# Shaping a minibinder for an Fe-S-cluster oxidoreductase

A phenylalanine on a strand, close to a run of acidic residues, marks the binding site on our target, an Fe-S-cluster oxidoreductase from Bacteroidota. Nearby lie a lysine-rich loop and a helix bearing leucines and an asparagine. The binder has 78 residues in three helices. All structures and binding outcomes here come from computation, and none has been measured.

Target sequence: MDKDLENLRELAQEKLQENKKYFQKLKKRTPKRLDLVVREIHEEEFERTDCLNCGNCCKTTSPMFTYKDIERIAKHLKMKVADFVAQYLRIDEDDFHVLQTSPCPFLDLNDNSCFIYDVRPKACAEYPHTNRKKFIQLANLTIKNTEVCPATYRILEELKKRLPQS

Starting binder: QSERELVEEALERAAENILRKFKSKEEALERLQYYGEMIYLQFVDDDDDDEFDDFVVEAIDSAYQRVFLELLAEARRQ

The two are predicted to dock like this:
Amino acid sequence: MDKDLENLRELAQEKLQENKKYFQKLKKRTPKRLDLVVREIHEEEFERTDCLNCGNCCKTTSPMFTYKDIERIAKHLKMKVADFVAQYLRIDEDDFHVLQTSPCPFLDLNDNSCFIYDVRPKACAEYPHTNRKKFIQLANLTIKNTEVCPATYRILEELKKRLPQS
Amino acid sequence: QSERELVEEALERAAENILRKFKSKEEALERLQYYGEMIYLQFVDDDDDDEFDDFVVEAIDSAYQRVFLELLAEARRQ
Repeated sequence: MDKDLENLRELAQEKLQENKKYFQKLKKRTPKRLDLVVREIHEEEFERTDCLNCGNCCKTTSPMFTYKDIERIAKHLKMKVADFVAQYLRIDEDDFHVLQTSPCPFLDLNDNSCFIYDVRPKACAEYPHTNRKKFIQLANLTIKNTEVCPATYRILEELKKRLPQS
Repeated sequence: QSERELVEEALERAAENILRKFKSKEEALERLQYYGEMIYLQFVDDDDDDEFDDFVVEAIDSAYQRVFLELLAEARRQ
């Protein structure tokens, strides 16, 4: 396991209870500006962050594939949907389509680029889901993502500074 | 089959599976809350209208309440 990834997981675990309490308070009284503030932080973070230098999520986790994703990607690869599913996907314990293997088979390990970038799953395109409405609906996922994604860890730390909950 | 029906069916199946699989009330509810977040991401795009967005949020809340009440009822029988 990458030493930097191990360090991130330790930092995220140290913040776990703090982050859980933070979101409990945010859910109790959700600021009307929450989504705007999170999007601003997201944009600031990704002006300076290059995921090609990281690749952690592609190397260690699997996105959820929607049916629309599967149709679009299969068409792009000139495959039948059934063949695409059989070759690349499995059904997990929650009935979501996920990759059969890790690291992602579409990851170019030479430069962390994605062979199917133009048609990549919605979950990859929107990852880490910090630039969308109703951010409050994604609290537990956001906390889990701090263990893998340095950008998500920093975004949540900055959110706590800008919208402190005593 | 409409997206609304797909959401409801997915949450119903998840609720039934969680009630069968998990013995701890805390674990069952925590698992369902996470599953609800994944369903929200799967079905709700950022540009979807507020009515569908709200429908999905309410469906998730209803599934949570169903599981909570069933676990409470089970505990009272014991």

Each candidate is compared with the reference, the best design so far, which is initially the starting binder. Changed residues always belong to the binder, and the partners they contact belong to the target.

## 1. R31->Q + E37->P + D53->E

In helix 2, R31 forms a salt bridge with target D94, while E37 hydrogen-bonds to N140 and the backbone of N140 and L141. In helix 3, D53 pairs with target K133 and K134. Is this candidate predicted to outperform the reference?

Result: No, it underperforms by a wide margin.

Q31 loses its partner, E53 keeps the K133 bridge, and P37 touches L138 and L141 without hydrogen bonding. Proline is the likeliest culprit, since it removes the carboxylate and can distort the helix.

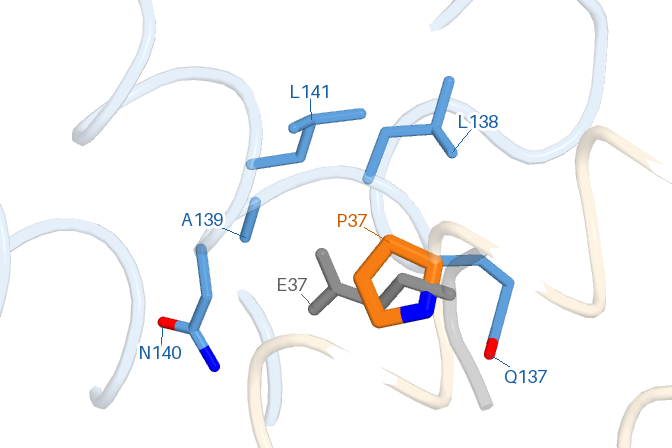
E37->P beside target Q137 through L141, with the old side chain gray, the new one orange and target residues blue. The close-ups each come from a single predicted structure, whose polar contacts are dashed; the description keeps to bonds found in a majority of the models.

## 2. E3->K + Y40->A + D49->A

E3 in helix 1 has no partner, Y40 in helix 2 rests against target K134 and Q137, and loop residue D49 grazes K133. Do these changes raise, lower or preserve predicted binding?

Result: They lower it sharply.

None of the new residues holds a contact, and binder L41 and V44 lose backbone hydrogen bonds. Removing the broad tyrosine ring probably leaves this edge of the interface unsupported.

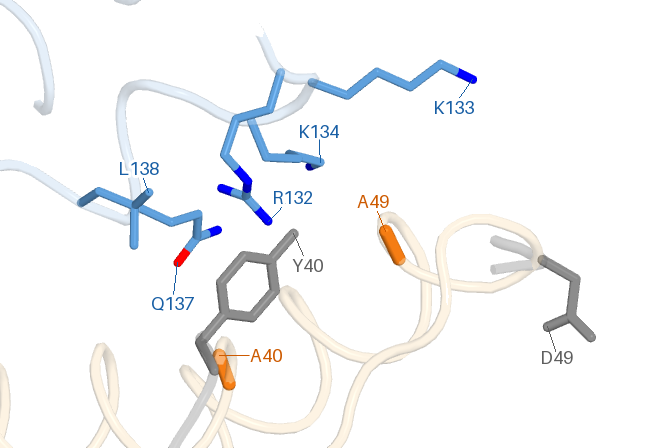
Y40->A and D49->A near target K133, K134 and Q137.

## 3. E3->D + D45->N + D53->V

E3 makes no contact, loop residue D45 pairs with target K122 but sits near acidic E126, and D53 bridges K133 and K134. What does this do to modelled affinity?

Result: Nothing meaningful; it holds steady, and the reference stays.

N45 hydrogen-bonds to K122, V53 leans on K134, and D3 remains free. The lost salt bridges seem dispensable, perhaps because water competes for exposed charges.

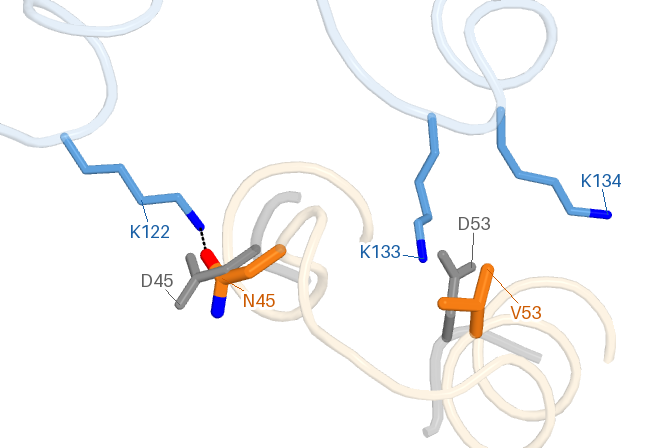
D53->V and D45->N with target K122, K133 and K134.

## 4. Q33->G + Y34->L + E37->D

All three sit in helix 2. Q33 brushes target K27 and N140, Y34 lies against K144, and E37 hydrogen-bonds around N140. Does predicted binding get worse or better?

Result: Better, most likely. This candidate becomes the reference.

The G33 backbone hydrogen-bonds to N140, and L34 meets L141 as well as K144. D37 keeps the glutamate's hydrogen bonds and adds the A139 backbone. Smaller side chains may let the helices sit closer, with aspartate accepting bonds from exposed backbone amides, though no single change can be credited.

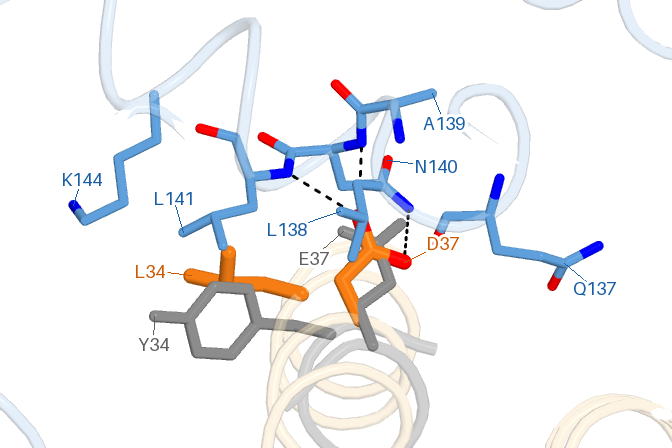
E37->D and Y34->L beside target A139, N140, L141 and K144.

## 5. K21->P + E30->M + V57->I

K21 in helix 1 skims target E93, E30 in helix 2 pairs with K20, and V57 in helix 3 touches Q137. What is the predicted verdict?

Result: Strongly detrimental.

I57 still reaches Q137, but P21 and M30 have no partners. The lost K20 bridge, a proline disturbing helix 1, or both could be responsible.

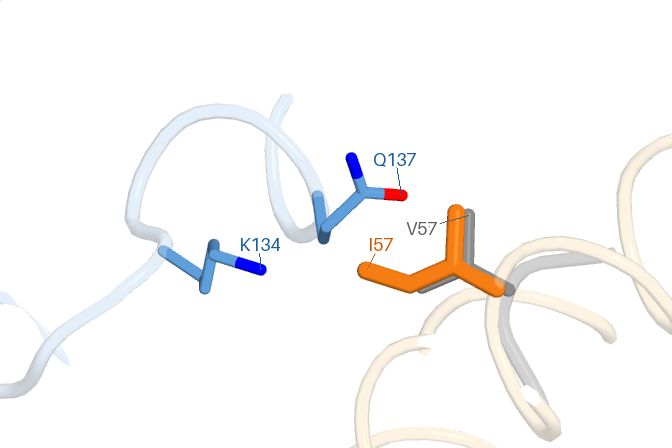
V57->I near target K134 and Q137.

## 6. E30->Y + M38->F + D53->K

E30 pairs with target K20, M38 in helix 2 contacts F96, and D53 bridges K133 and K134. Would the predictions support keeping these changes?

Result: No, modelled binding declines.

F38 spreads across M64, F96 and L141, but Y30 gives up the K20 bridge and K53 places a positive charge beside K133. The poorer charge pairing plausibly outweighs any extra nonpolar contact.

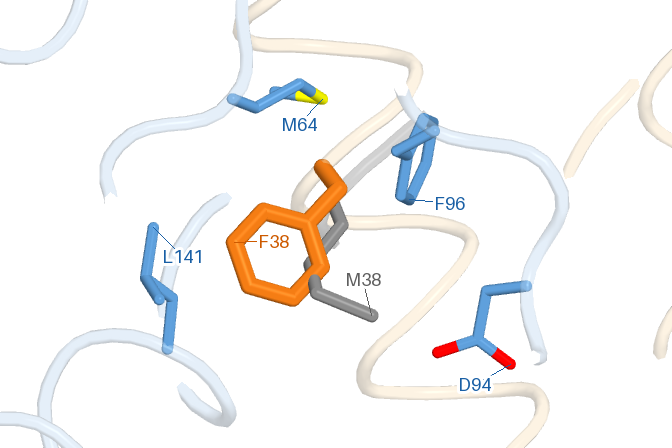
M38->F among target M64, F96 and L141.

## 7. Y40->F + D50->E + D53->T

Y40 lies along target K134, Q137 and L138. In helix 3, D50 pairs with K133, and D53 with both K133 and K134. Is this candidate expected to beat the reference?

Result: No, it is on par, and the reference stays.

F40 keeps the tyrosine's partners, suggesting that the ring matters more than its hydroxyl. E50 and T53 form no salt bridges, at little apparent cost.

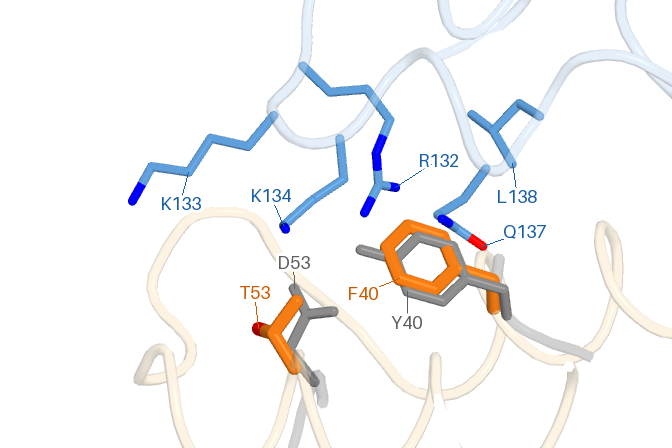
Y40->F and D53->T near target K134, Q137 and L138.

## 8. E30->V + Y40->A + D53->Q

E30 pairs with target K20, Y40 covers K134, Q137 and L138, and D53 bridges K133 and K134. Is computed binding raised, lowered or preserved?

Result: Lowered substantially.

V30 has no partner, A40 only skims the surface, and Q53 touches K134 without a salt bridge. Since position 53 has tolerated neutral residues, the missing ring and K20 bridge are the stronger suspects.

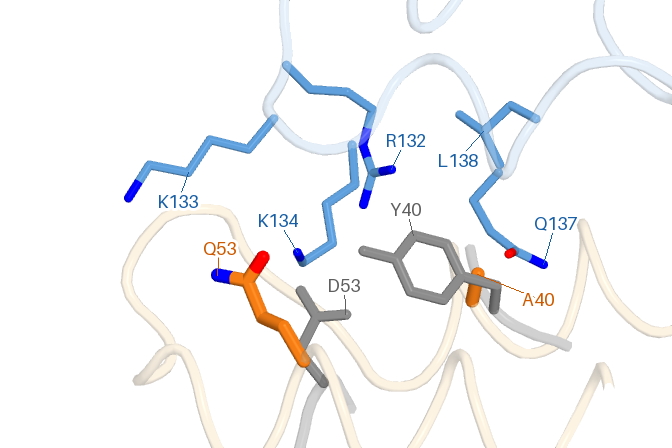
Y40->A and D53->Q near target K133, K134, Q137 and L138.

## 9. Y40->R + Q42->R + D54->G

Y40 covers target K134, Q137 and L138, Q42 in helix 2 meets M64 and F96, and D54 in helix 3 pairs with K134. What happens to predicted affinity?

Result: It falls steeply.

R42 keeps its partners, but R40 retains only Q137 and G54 lets go of K134. Adding positive charge while removing an acid probably suits this basic region poorly, and glycine may loosen helix 3.

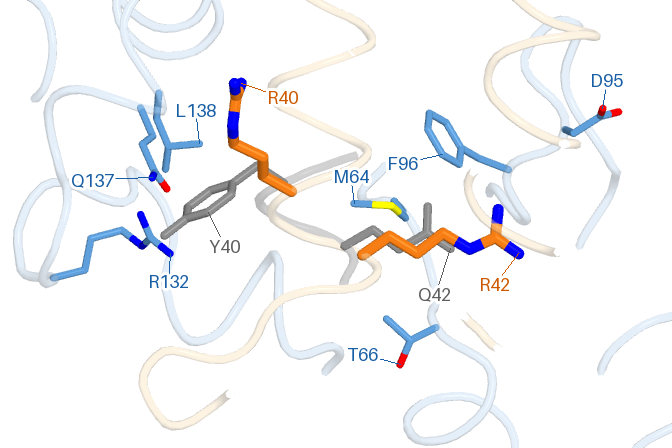
Y40->R and Q42->R with target M64, F96, Q137 and L138.

## 10. D37->W + L41->Q + D45->W

D37 hydrogen-bonds along target A139 to L141. L41 in helix 2 nestles among M64, H129, R132 and L138, and D45 pairs with K122. Does modelled binding get better or worse?

Result: Much worse, most likely.

The binder shifts position. W37 trades the backbone hydrogen bonds for one to H129, Q41 keeps only M64 and K122, and W45 reaches T66, K68 and K122. The bulky rings appear to displace a close fit, and glutamine is a poor nonpolar filler.

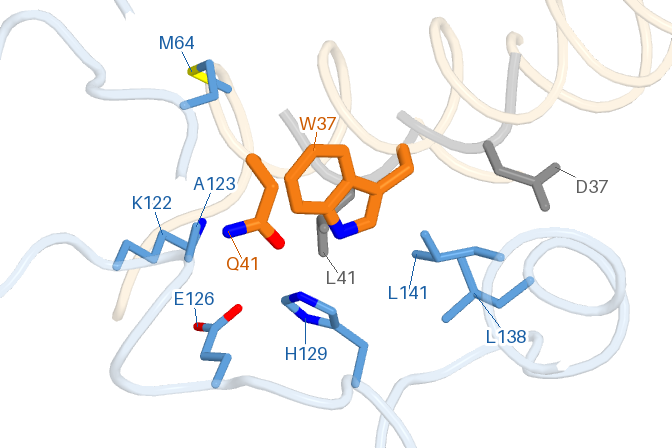
D37->W and L41->Q among target M64, K122, H129, L138 and L141.

## 11. R13->N + L34->E + D48->W

R13 in helix 1 pairs with target D95, L34 contacts L141 and K144, and loop residue D48 has a backbone hydrogen bond with K133. What is the computed verdict?

Result: Heavily detrimental.

E34 gains a salt bridge with K144 but leaves L141, while N13 and W48 lose their partners. The new charge pair apparently cannot repay these losses.

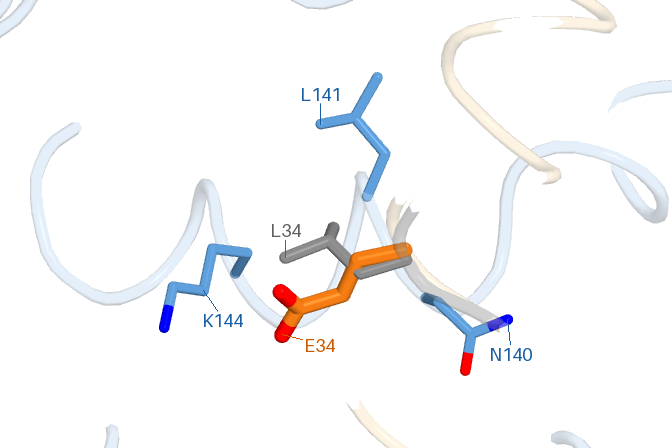
L34->E beside target N140, L141 and K144.

## 12. K21->L + D45->M + D53->Q

K21 grazes target E93, D45 pairs with K122, and D53 bridges K133 and K134. Are these changes worth keeping for predicted binding?

Result: Not especially; it barely moves, and the reference stays.

L21 is free and Q53 only brushes the lysines. M45 stretches over M64, K122, A123 and E126, while binder D46 takes over the K122 bridge, which may offset the lost charge.

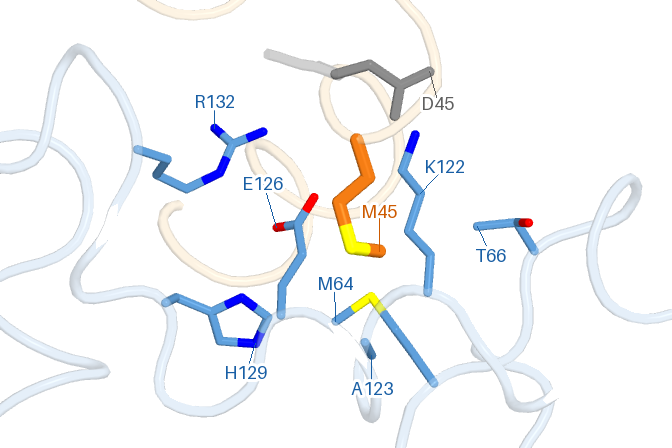
D45->M near target M64, K122, A123 and E126.

## 13. N17->R + D48->T + D49->P

N17 in helix 1 and D49 in the loop have no lasting partners, and D48 has a backbone hydrogen bond with target K133. Is this candidate predicted to outperform the reference?

Result: Yes, it does, and it becomes the reference.

R17 forms a salt bridge with D94 and hydrogen-bonds to the E93 backbone. T48 keeps the K133 bond, and P49 stays clear of the target. Arginine's reach into the acidic patch is a plausible cause, though proline may also help by stiffening the loop.

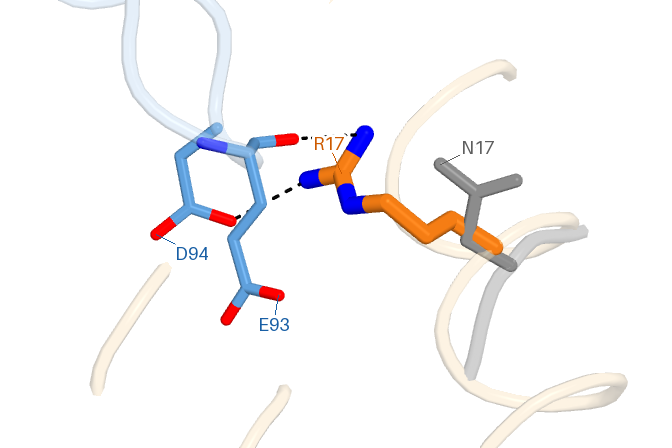
N17->R beside target E93 and D94.

## 14. S24->D + R31->K + G36->K

S24 in a loop and G36 in helix 2 contact nothing on the target, while R31 now bridges E93 and D94. Do the changes raise, lower or preserve expected binding?

Result: They lower it.

D24 stays free, K31 loses the bridges, and K36 approaches target K27. Binder D37 also loses a hydrogen bond to N140. Repulsion or crowding at position 36 may be the problem.

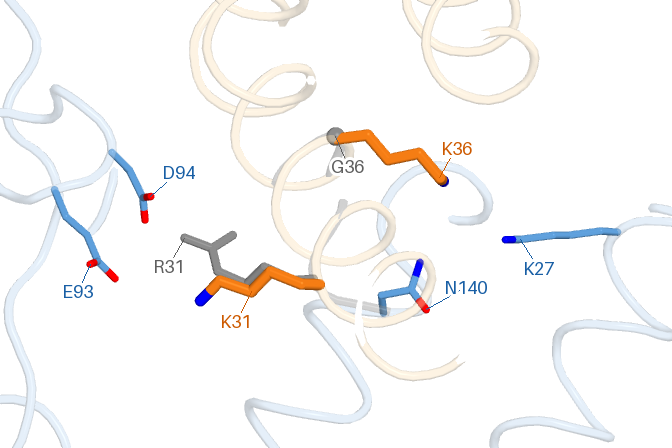
R31->K and G36->K with target K27, E93, D94 and N140.

## 15. R13->Q + L41->M + D46->R

R13 pairs with target D95, and L41 contacts H129, R132 and L138. Loop residue D46 pairs with target R39 and hydrogen-bonds to the K133 backbone. What does this do to computed affinity?

Result: It lowers it.

M41 adds M64 and A123 but leaves R132, and Q13 loses D95. R46 keeps a backbone link to K133 but abandons R39. The lost salt bridges and a positive charge beside R132 probably explain the decline.

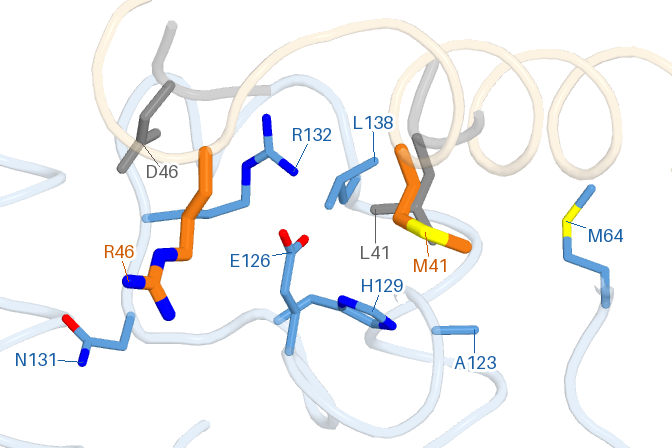
L41->M and D46->R near target M64, H129, R132 and L138.

## 16. K23->S + R31->K + Q42->K

Loop residue K23 has no partner, R31 bridges target E93 and D94, and Q42 rests on F96. Does predicted binding get worse or better?

Result: Most likely neither, so the reference stays.

S23 is free, K31 only brushes E93, and K42 lies against M64 and F96, presumably using its nonpolar stem. R31->K appears tolerable, which points to the other changes in candidate 14.

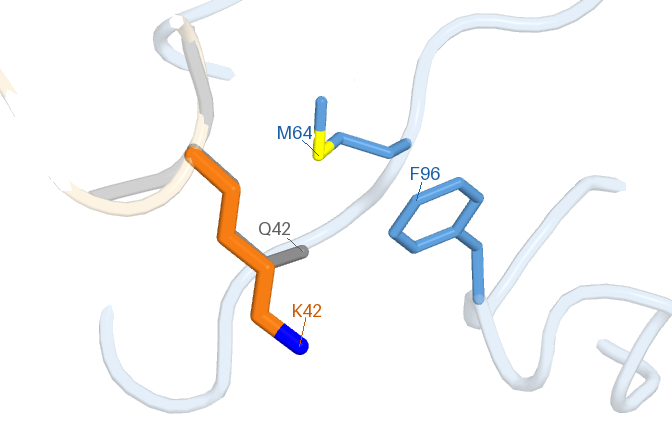
Q42->K beside target M64 and F96.

## 17. R31->A + Y35->H + L41->I

R31 bridges target E93 and D94, Y35 in helix 2 covers D94 and F96, and L41 meets H129, R132 and L138. What is the modelled verdict?

Result: Neutral, and the reference stays.

I41 keeps the leucine's partners, and H35 leaves F96 but hydrogen-bonds to D94. A31 makes no contact, perhaps affordable because binder R17 already serves the acidic patch.

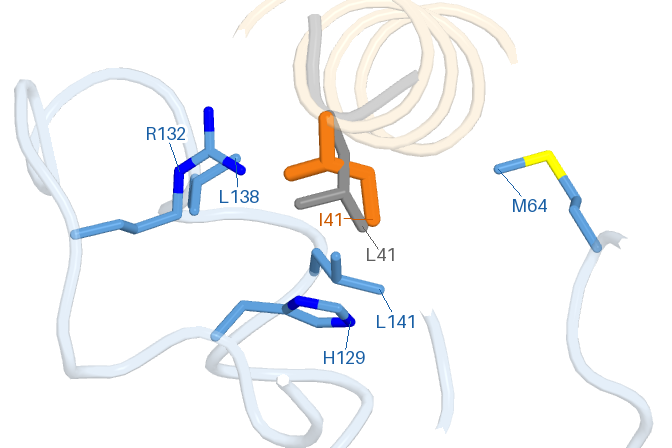
L41->I among target H129, R132 and L138.

## 18. R13->Y + R31->Y + Y40->Q

R13 pairs with target D95, R31 bridges E93 and D94, and Y40 rests against K134 and Q137. Would these changes be worth adopting for predicted binding?

Result: No, it declines with them.

Y31 hydrogen-bonds to D94, but Y13 loses D95, and Q40 touches Q137 and L138 while leaving K134. Given the tolerance at position 31, the changes at 13 and 40 are likelier causes.

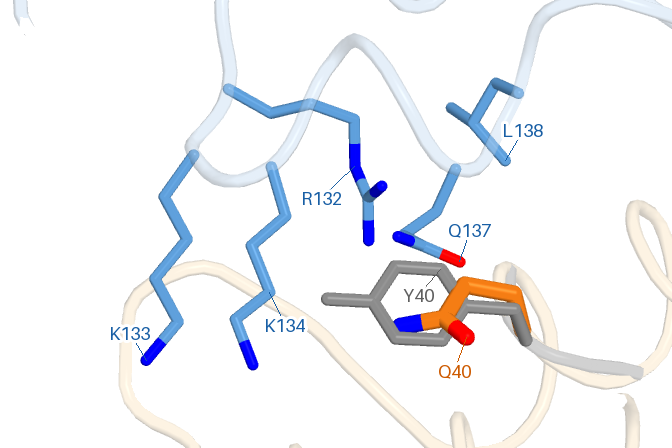
Y40->Q near target K134, Q137 and L138.

## What this target wants from a binder

The best design is candidate 13, which carries Q33->G + Y34->L + E37->D and N17->R + D48->T + D49->P. It is predicted to bind better than the starting binder, with a confidently modelled interface.

Final binder: QSERELVEEALERAAERILRKFKSKEEALERLGLYGDMIYLQFVDDDTPDEFDDFVVEAIDSAYQRVFLELLAEARRQ

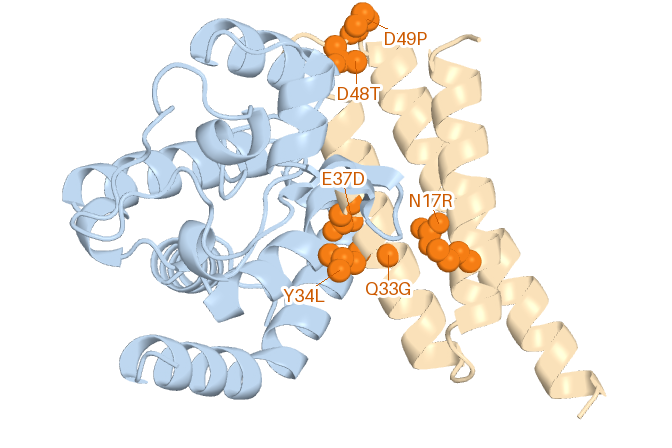
The final complex, with the target pale blue, the binder pale orange and side chains that differ from the start as orange spheres.

Because changes came in groups, the advice for each position is an inference. Binder helix 2 carries most of the interface. The predictions favor a short acid at 37 facing the target backbone from A139 to L141, with glycine at 33 and leucine at 34 alongside. They favor an aromatic ring at 40 against target K134 and Q137, and leucine or isoleucine at 41 against H129, R132 and L138. Binder Y35, M38, I39 and Q42 surround target F96.

Around this core, the predictions favor complementary charges: arginines at binder 13 and 17 for target D95 and D94, and acids at binder 30, 46 and 54 for target K20, R39 and K134. The salt bridges from binder 31, 45, 50 and 53 look more negotiable.

The predictions disfavor proline within helices, bulk at 37, loss of the ring at 40, and positive charges beside the target's lysines and arginines.